Student: How does a binder grip a site made mostly of loops, where charged side chains and exposed backbone lie among hydrophobic patches? The target is a DUF4397 domain-containing protein from Pedobacter.

Its sequence: MKKYLLFLLISCAGLSSCKKEVLIPGSSNRTILADIAANSWVLSNDGLYYSTVINVPENNANFNQAGHILVSMSFENPDIYEGLPQVYAGDSYTFTSKPGSVTIYINDAYNKVRPVPPNGITTAKITLIDAELID

The starting minibinder: NELSEEEREVLEILAYKVDIQINQIKKSSDKENFKKALVDYLEFNFEMAKEEGHEKLFDIILEYIKERLIDPEYKELVEEIEKLVEKIKSQ

The two are predicted to dock like this:
Amino acid sequence: MKKYLLFLLISCAGLSSCKKEVLIPGSSNRTILADIAANSWVLSNDGLYYSTVINVPENNANFNQAGHILVSMSFENPDIYEGLPQVYAGDSYTFTSKPGSVTIYINDAYNKVRPVPPNGITTAKITLIDAELID
Amino acid sequence: NELSEEEREVLEILAYKVDIQINQIKKSSDKENFKKALVDYLEFNFEMAKEEGHEKLFDIILEYIKERLIDPEYKELVEEIEKLVEKIKSQ
């Protein structure tokens, strides 16, 4: 009786200090909502596209390699999110990810003229999908 | 006289995006910022259109802007854009 109780106390202490390990895995997929100020869009040196960088520390080097990222944007209606890549108001909205960040790009859908970035706050919905790299 | 298919495509896209910016100017409390943005936008796209031989578009877009910016409060903006068109034509 006492030896099992002591063993349980040691196990509970270990579980208490490593609680995440017991509560199962499961990197649950995570969603980040990031507001994008109108003045955060940076014009490229060639004048043909805009970009903005969103810090996403959860997308570390390992996650960037093995996981996946979905991006959508709310432009005017906060209840409506539109998936990237897509064309909005004649401009192509695309994204890239690298360790620590997501960059959204705006260029004219036909590459004929300079794009027009949003003139107000928009919201990016960034969903991090956990996966195992099998290689 | 008559626009090519390529000129028509550029005109349609350019007019649409000019419309967006005119609406930004009309709705904004910071009109001067958006007026400057429109002028800079037109300068870039007109210079690019000139390089591609699409100079017919300059007068068409200018007339379109005049039709949308009739209110006297935009007279100086329209005059600035007229001067811009003349500057680029003369280069």

Tutor: Every structure and binding outcome here is a computed prediction, with no assay behind it. The binder presents two helices. On helix 1, K17 forms salt bridges with target D91 and D108. On helix 2, Y41 and N45 hydrogen-bond to the backbone of target R114.

Student: Each variant makes replacements in the binder that is the running best. What does I to V at position 20 do?

Tutor: Predicted binding is essentially unchanged, so the starting design stays. On helix 1, isoleucine grazes target A89 and V116, while the shorter valine grazes only V116.

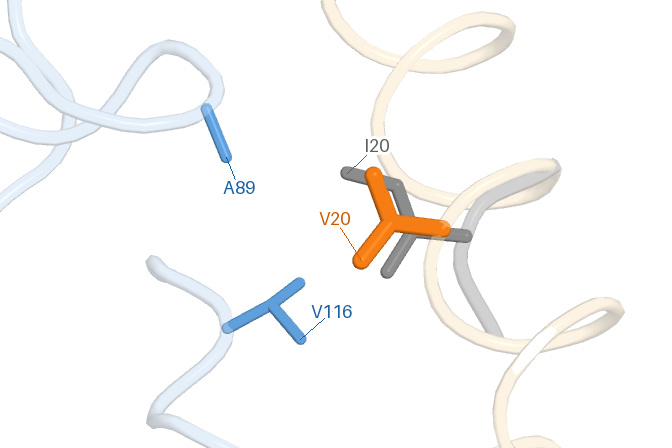
I to V at position 20 near target A89 and V116, with the old side chain gray, the new orange and target residues blue. The close-ups each come from a single predicted structure, whose polar contacts are dashed; the discussion ignores those that don't recur across predictions.

Student: And F to V at position 34 with M to L at position 48?

Tutor: Predicted binding is greatly improved, making this the running best. Both positions lie on helix 2. F34 rests against target N119, which valine only brushes. M48 packs against target L48, whereas the new leucine lightly touches target L48, K112 and V113. These lighter contacts don't explain the gain, and neither replacement can take sole credit.

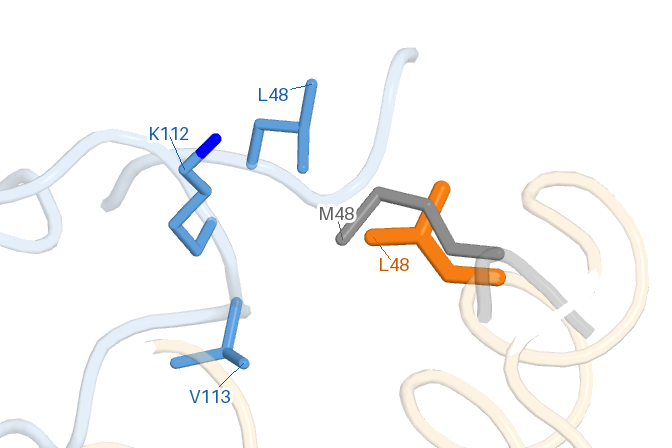
M to L at position 48, with target L48, K112 and V113.

Student: What about F to K at position 44 with N to H at position 45?

Tutor: That is computed to be strongly unfavorable. On helix 2, F44 covers target G47, L48 and R114, while N45 meets target V113 and bonds to the R114 backbone. The variant has no reliable placement, and either replacement could be responsible.

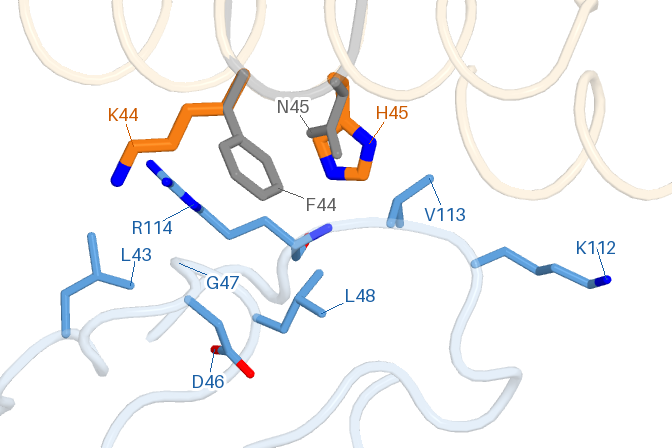
F to K at position 44 and N to H at position 45, overlaid on the earlier pose near target G47, L48, V113 and R114.

Student: V to T at position 34 with F to Y at position 44?

Tutor: Predicted binding is sharply reduced. Threonine brushes target N119 as valine does. Tyrosine keeps target L48 and R114 but loses G47, a possible cause that this pair cannot isolate.

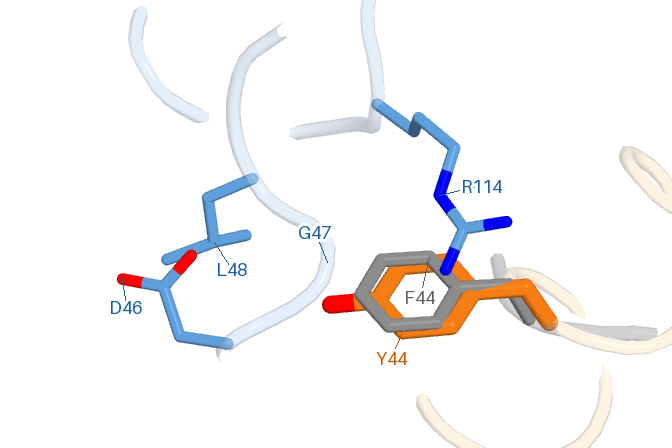
F to Y at position 44, with target D46, G47, L48 and R114.

Student: K to R at position 27 with N to Y at position 45?

Tutor: The predicted effect is strongly negative. K27, on helix 1, has no stable target contact, so suspicion falls on losing N45 and its backbone hydrogen bond. No dependable pose is available to check that.

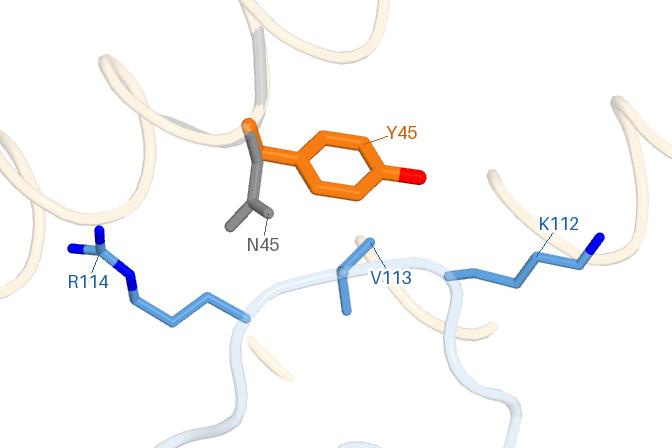
N to Y at position 45, overlaid on the earlier pose near target K112, V113 and R114.

Student: How does I to V at position 20 fare in the present running best?

Tutor: Here it is expected to hurt. Isoleucine now sits against target A89, which valine scarcely reaches. The missing methyl group may matter more in this background.

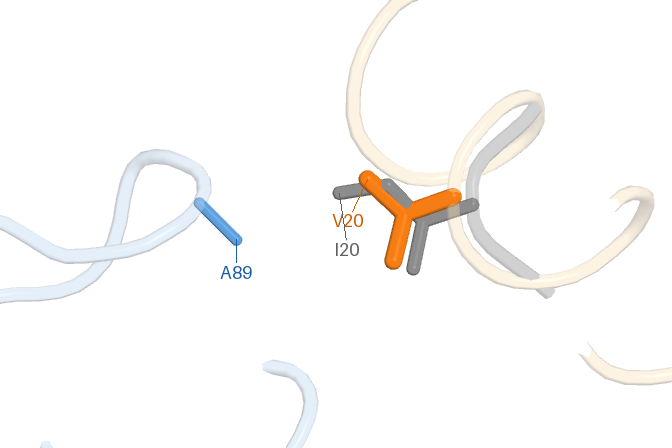
I to V at position 20, beside target A89.

Student: Q to H at position 21?

Tutor: The predicted effect is neutral, and glutamine stays. Either side chain lies against target V116 from helix 1, so the ring appears to add little.

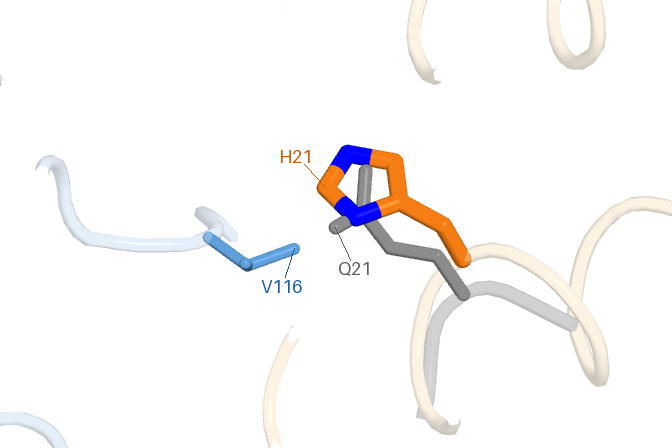
Q to H at position 21, beside target V116.

Student: I to L at position 20?

Tutor: Predicted binding is reduced. Both isomers pack against target A89, so the contacts don't explain it, though their different branching may affect the fit.

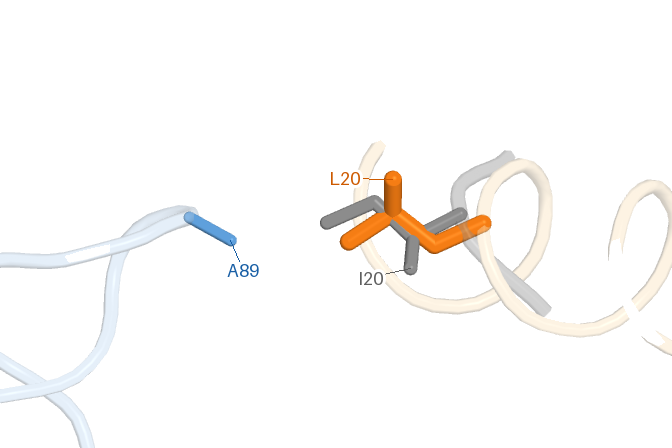
I to L at position 20, beside target A89.

Student: What does K to R at position 27 do alone?

Tutor: It leaves predicted binding about the same, and lysine stays. Neither residue holds a lasting target contact. This points toward tyrosine 45 as the problem in the earlier pair.

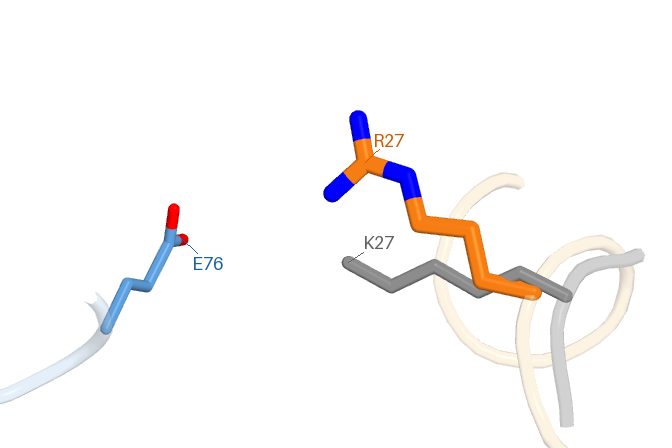
K to R at position 27, with target E76.

Student: L to I at position 48 of the binder?

Tutor: This is computed to be unfavorable. Leucine skims target L48, K112 and V113, while isoleucine skims only L48. Branching nearer the backbone may limit its reach and suit the helix less well.

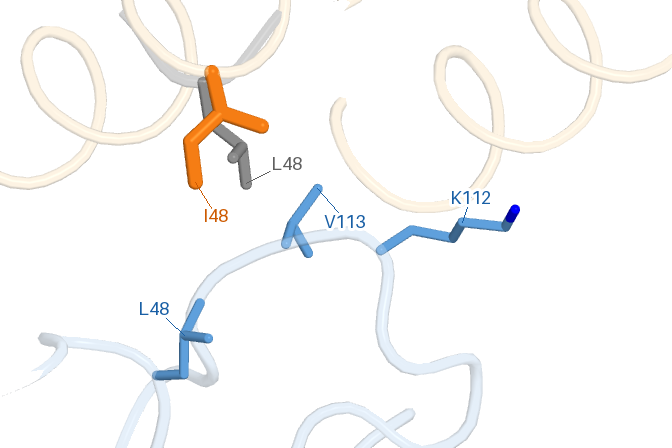
L to I at position 48, with target L48, K112 and V113.

Student: And F to Y at position 44 by itself?

Tutor: It is expected to hurt a great deal. The ring still meets target G47, L48 and R114, and tyrosine adds a hydrogen bond to the target D46 backbone. Elsewhere, however, binder E6 loses its salt bridge to target K112, binder L14 its packing against target V113, and binder K17 its hydrogen bond to the target G90 backbone. Accommodating the hydroxyl may shift the binder, so a local gain can cost contacts on the other helix.

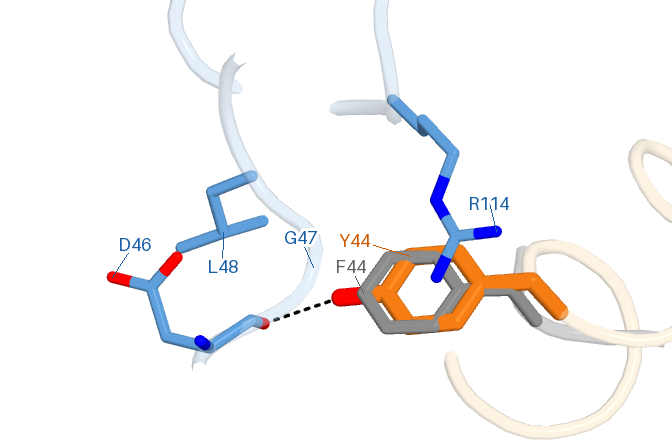
F to Y at position 44, with target D46, G47, L48 and R114.

Student: Q to F at position 24?

Tutor: The predicted effect is positive, and this variant becomes the running best. From helix 1, glutamine lies against target N119. Phenylalanine keeps that contact and adds target V116, plausibly burying more nonpolar surface.

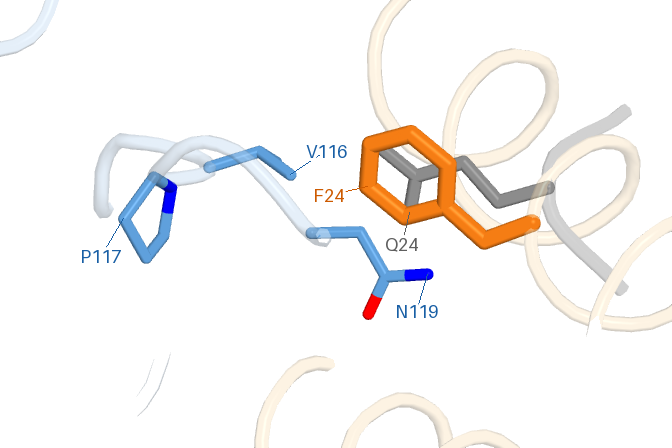
Q to F at position 24, with target V116, P117 and N119.

Student: Then F to T at position 24?

Tutor: Predicted binding is greatly reduced. Threonine touches target N119 and hydrogen-bonds to it, but gives up V116. A polar bond that competes with water probably cannot repay the lost hydrophobic packing.

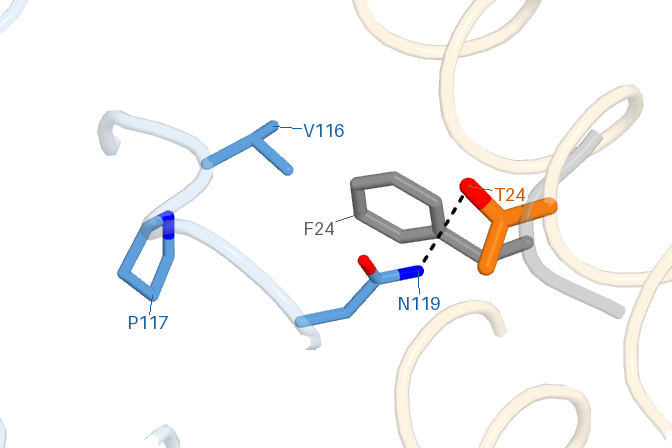
F to T at position 24, with target V116, P117 and N119.

Student: N to Y at position 45 with E to K at position 51?

Tutor: The pair is computed to be highly unfavorable, with no trustworthy pose. E51, on helix 2, lacks a steady target partner, whereas N45 engages target V113 and R114. The charge reversal could still contribute.

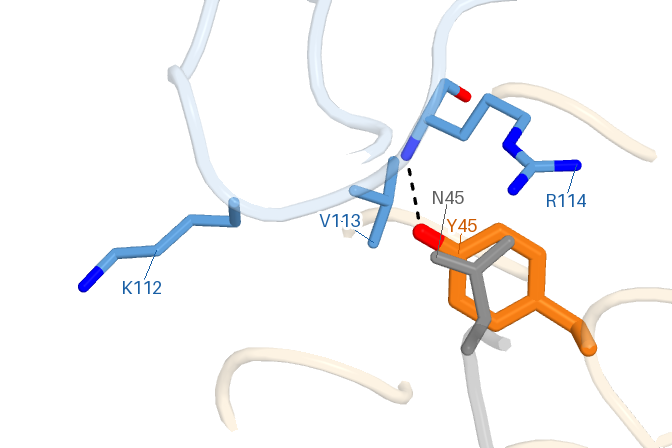
N to Y at position 45, with target K112, V113 and R114.

Student: K to A at position 36 with N to Y at position 45?

Tutor: The predicted effect is again strongly negative. K36, on helix 2, makes no persistent target contact. The asparagine that bonds to target R114 is gone, and the binder's placement is uncertain.

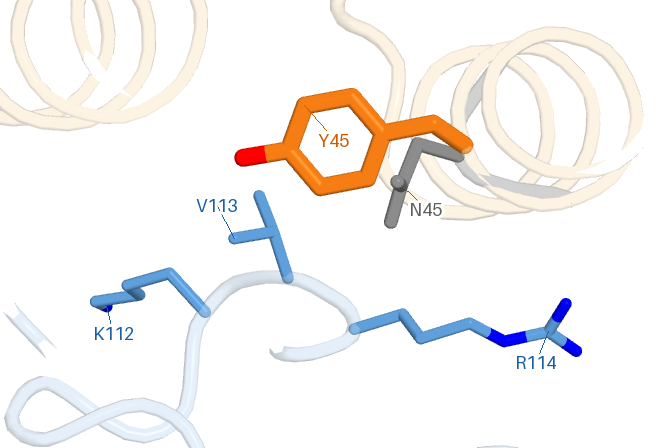
N to Y at position 45, overlaid on the earlier pose near target K112, V113 and R114.

Student: I to V at position 20 with N to Y at position 45?

Tutor: Together they are expected to hurt badly. In the running best, I20 only grazes target A89 and V116, while N45 holds the target backbone. The variant's own contacts cannot be read reliably.

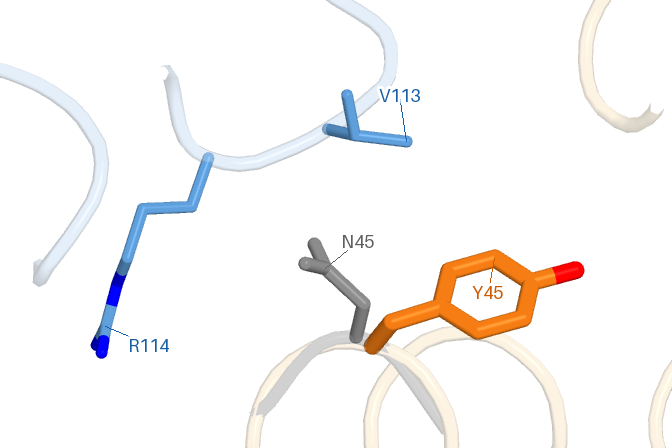
N to Y at position 45, overlaid on the earlier pose near target V113 and R114.

Student: What about N to Y at position 45 alone?

Tutor: Predicted binding is severely reduced, again without a credible pose, so this replacement suffices for a large loss. Asparagine's compact amide fits beside target V113 and bonds to the R114 backbone. A bulky ring probably cannot reproduce that geometry.

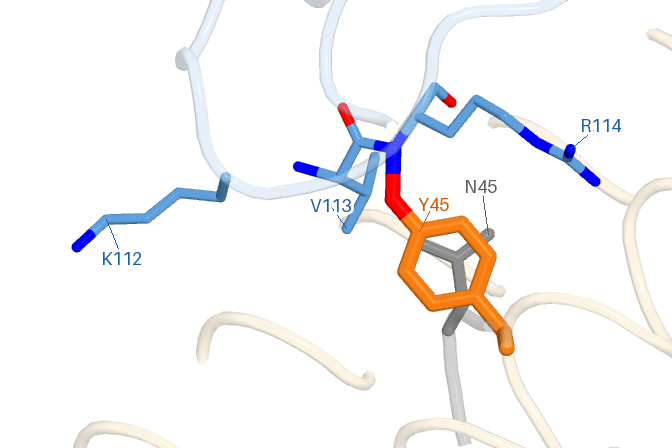
N to Y at position 45, with target K112, V113 and R114.

Student: I to V at position 20 with A to L at position 37?

Tutor: That variant is computed to be unfavorable. Valine loses the light touch on target A89 and keeps the one on V116. Position 37, on helix 2, has no regular target contact either way, and the two effects cannot be separated.

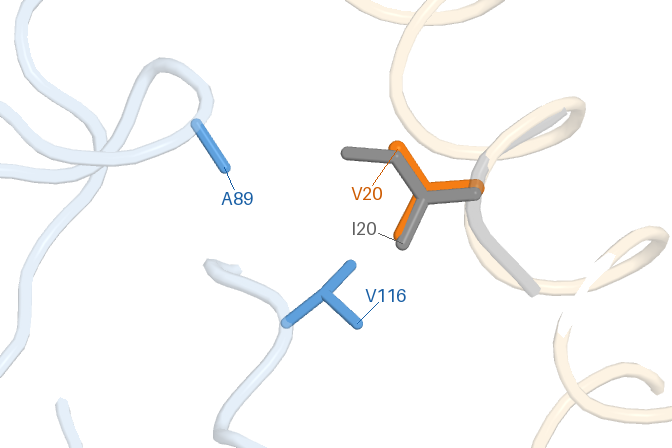
I to V at position 20, with target A89 and V116.

Student: Y to N at position 16?

Tutor: Predicted binding is roughly unchanged, so tyrosine stays. Its packing from helix 1 against target A89 fades to a light touch with asparagine, and binder K17 loses its packing and backbone hydrogen bond with target G90. The contacts don't explain why this is tolerated.

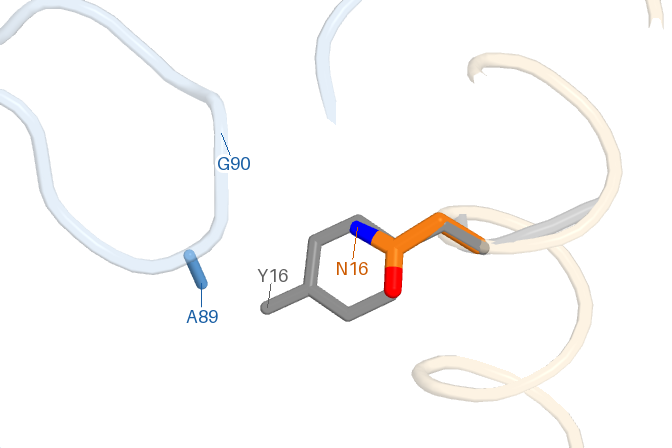
Y to N at position 16, with target A89 and G90.

Student: Which design is best overall?

Tutor: The one carrying Q to F at position 24, F to V at position 34 and M to L at position 48. Its predicted binding is greatly improved over the start, and its interface is modelled with confidence.

Its sequence: NELSEEEREVLEILAYKVDIQINFIKKSSDKENVKKALVDYLEFNFELAKEEGHEKLFDIILEYIKERLIDPEYKELVEEIEKLVEKIKSQ

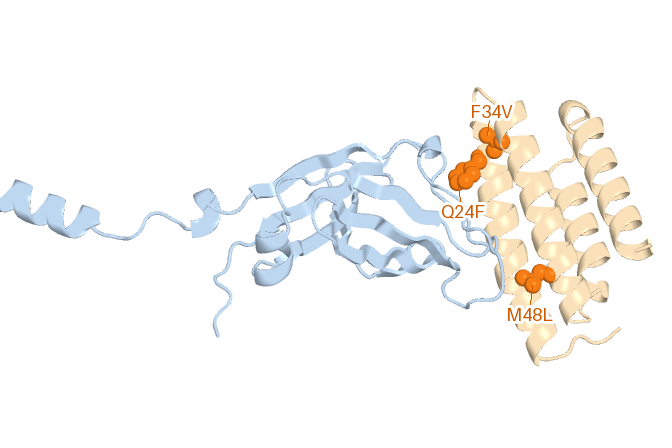
The final complex, with the target pale blue, the binder pale orange and side chains that differ from the start as orange spheres.

Student: So what does this target want from a binder?

Tutor: The predictions favor nonpolar packing along the target loop from Y110 to N119, with well-placed polar partners. On helix 1, binder E6 pairs with target K112, and binder K17 with target D91 and D108. Binder V10, I13 and L14 cover target Y110, K112 and V113, while Y41 on helix 2 bonds to the target R114 backbone. None of these is varied, so their importance is inferred from contacts.

Among the varied positions, the predictions favor phenylalanine at 24 to reach target V116, phenylalanine at 44 over target G47, L48 and R114, and asparagine's small amide at 45 for the R114 backbone. At the edges, they favor isoleucine at 20, and valine at 34 together with leucine at 48. Positions 16, 21 and 27 tolerate the replacements tried.

They strongly disfavor tyrosine at 44 or 45 and threonine at 24, and plainly disfavor leucine at 20, isoleucine at 48 and, once 34 and 48 are replaced, valine at 20. An added hydrogen bond is not expected to help here when existing packing is lost with it.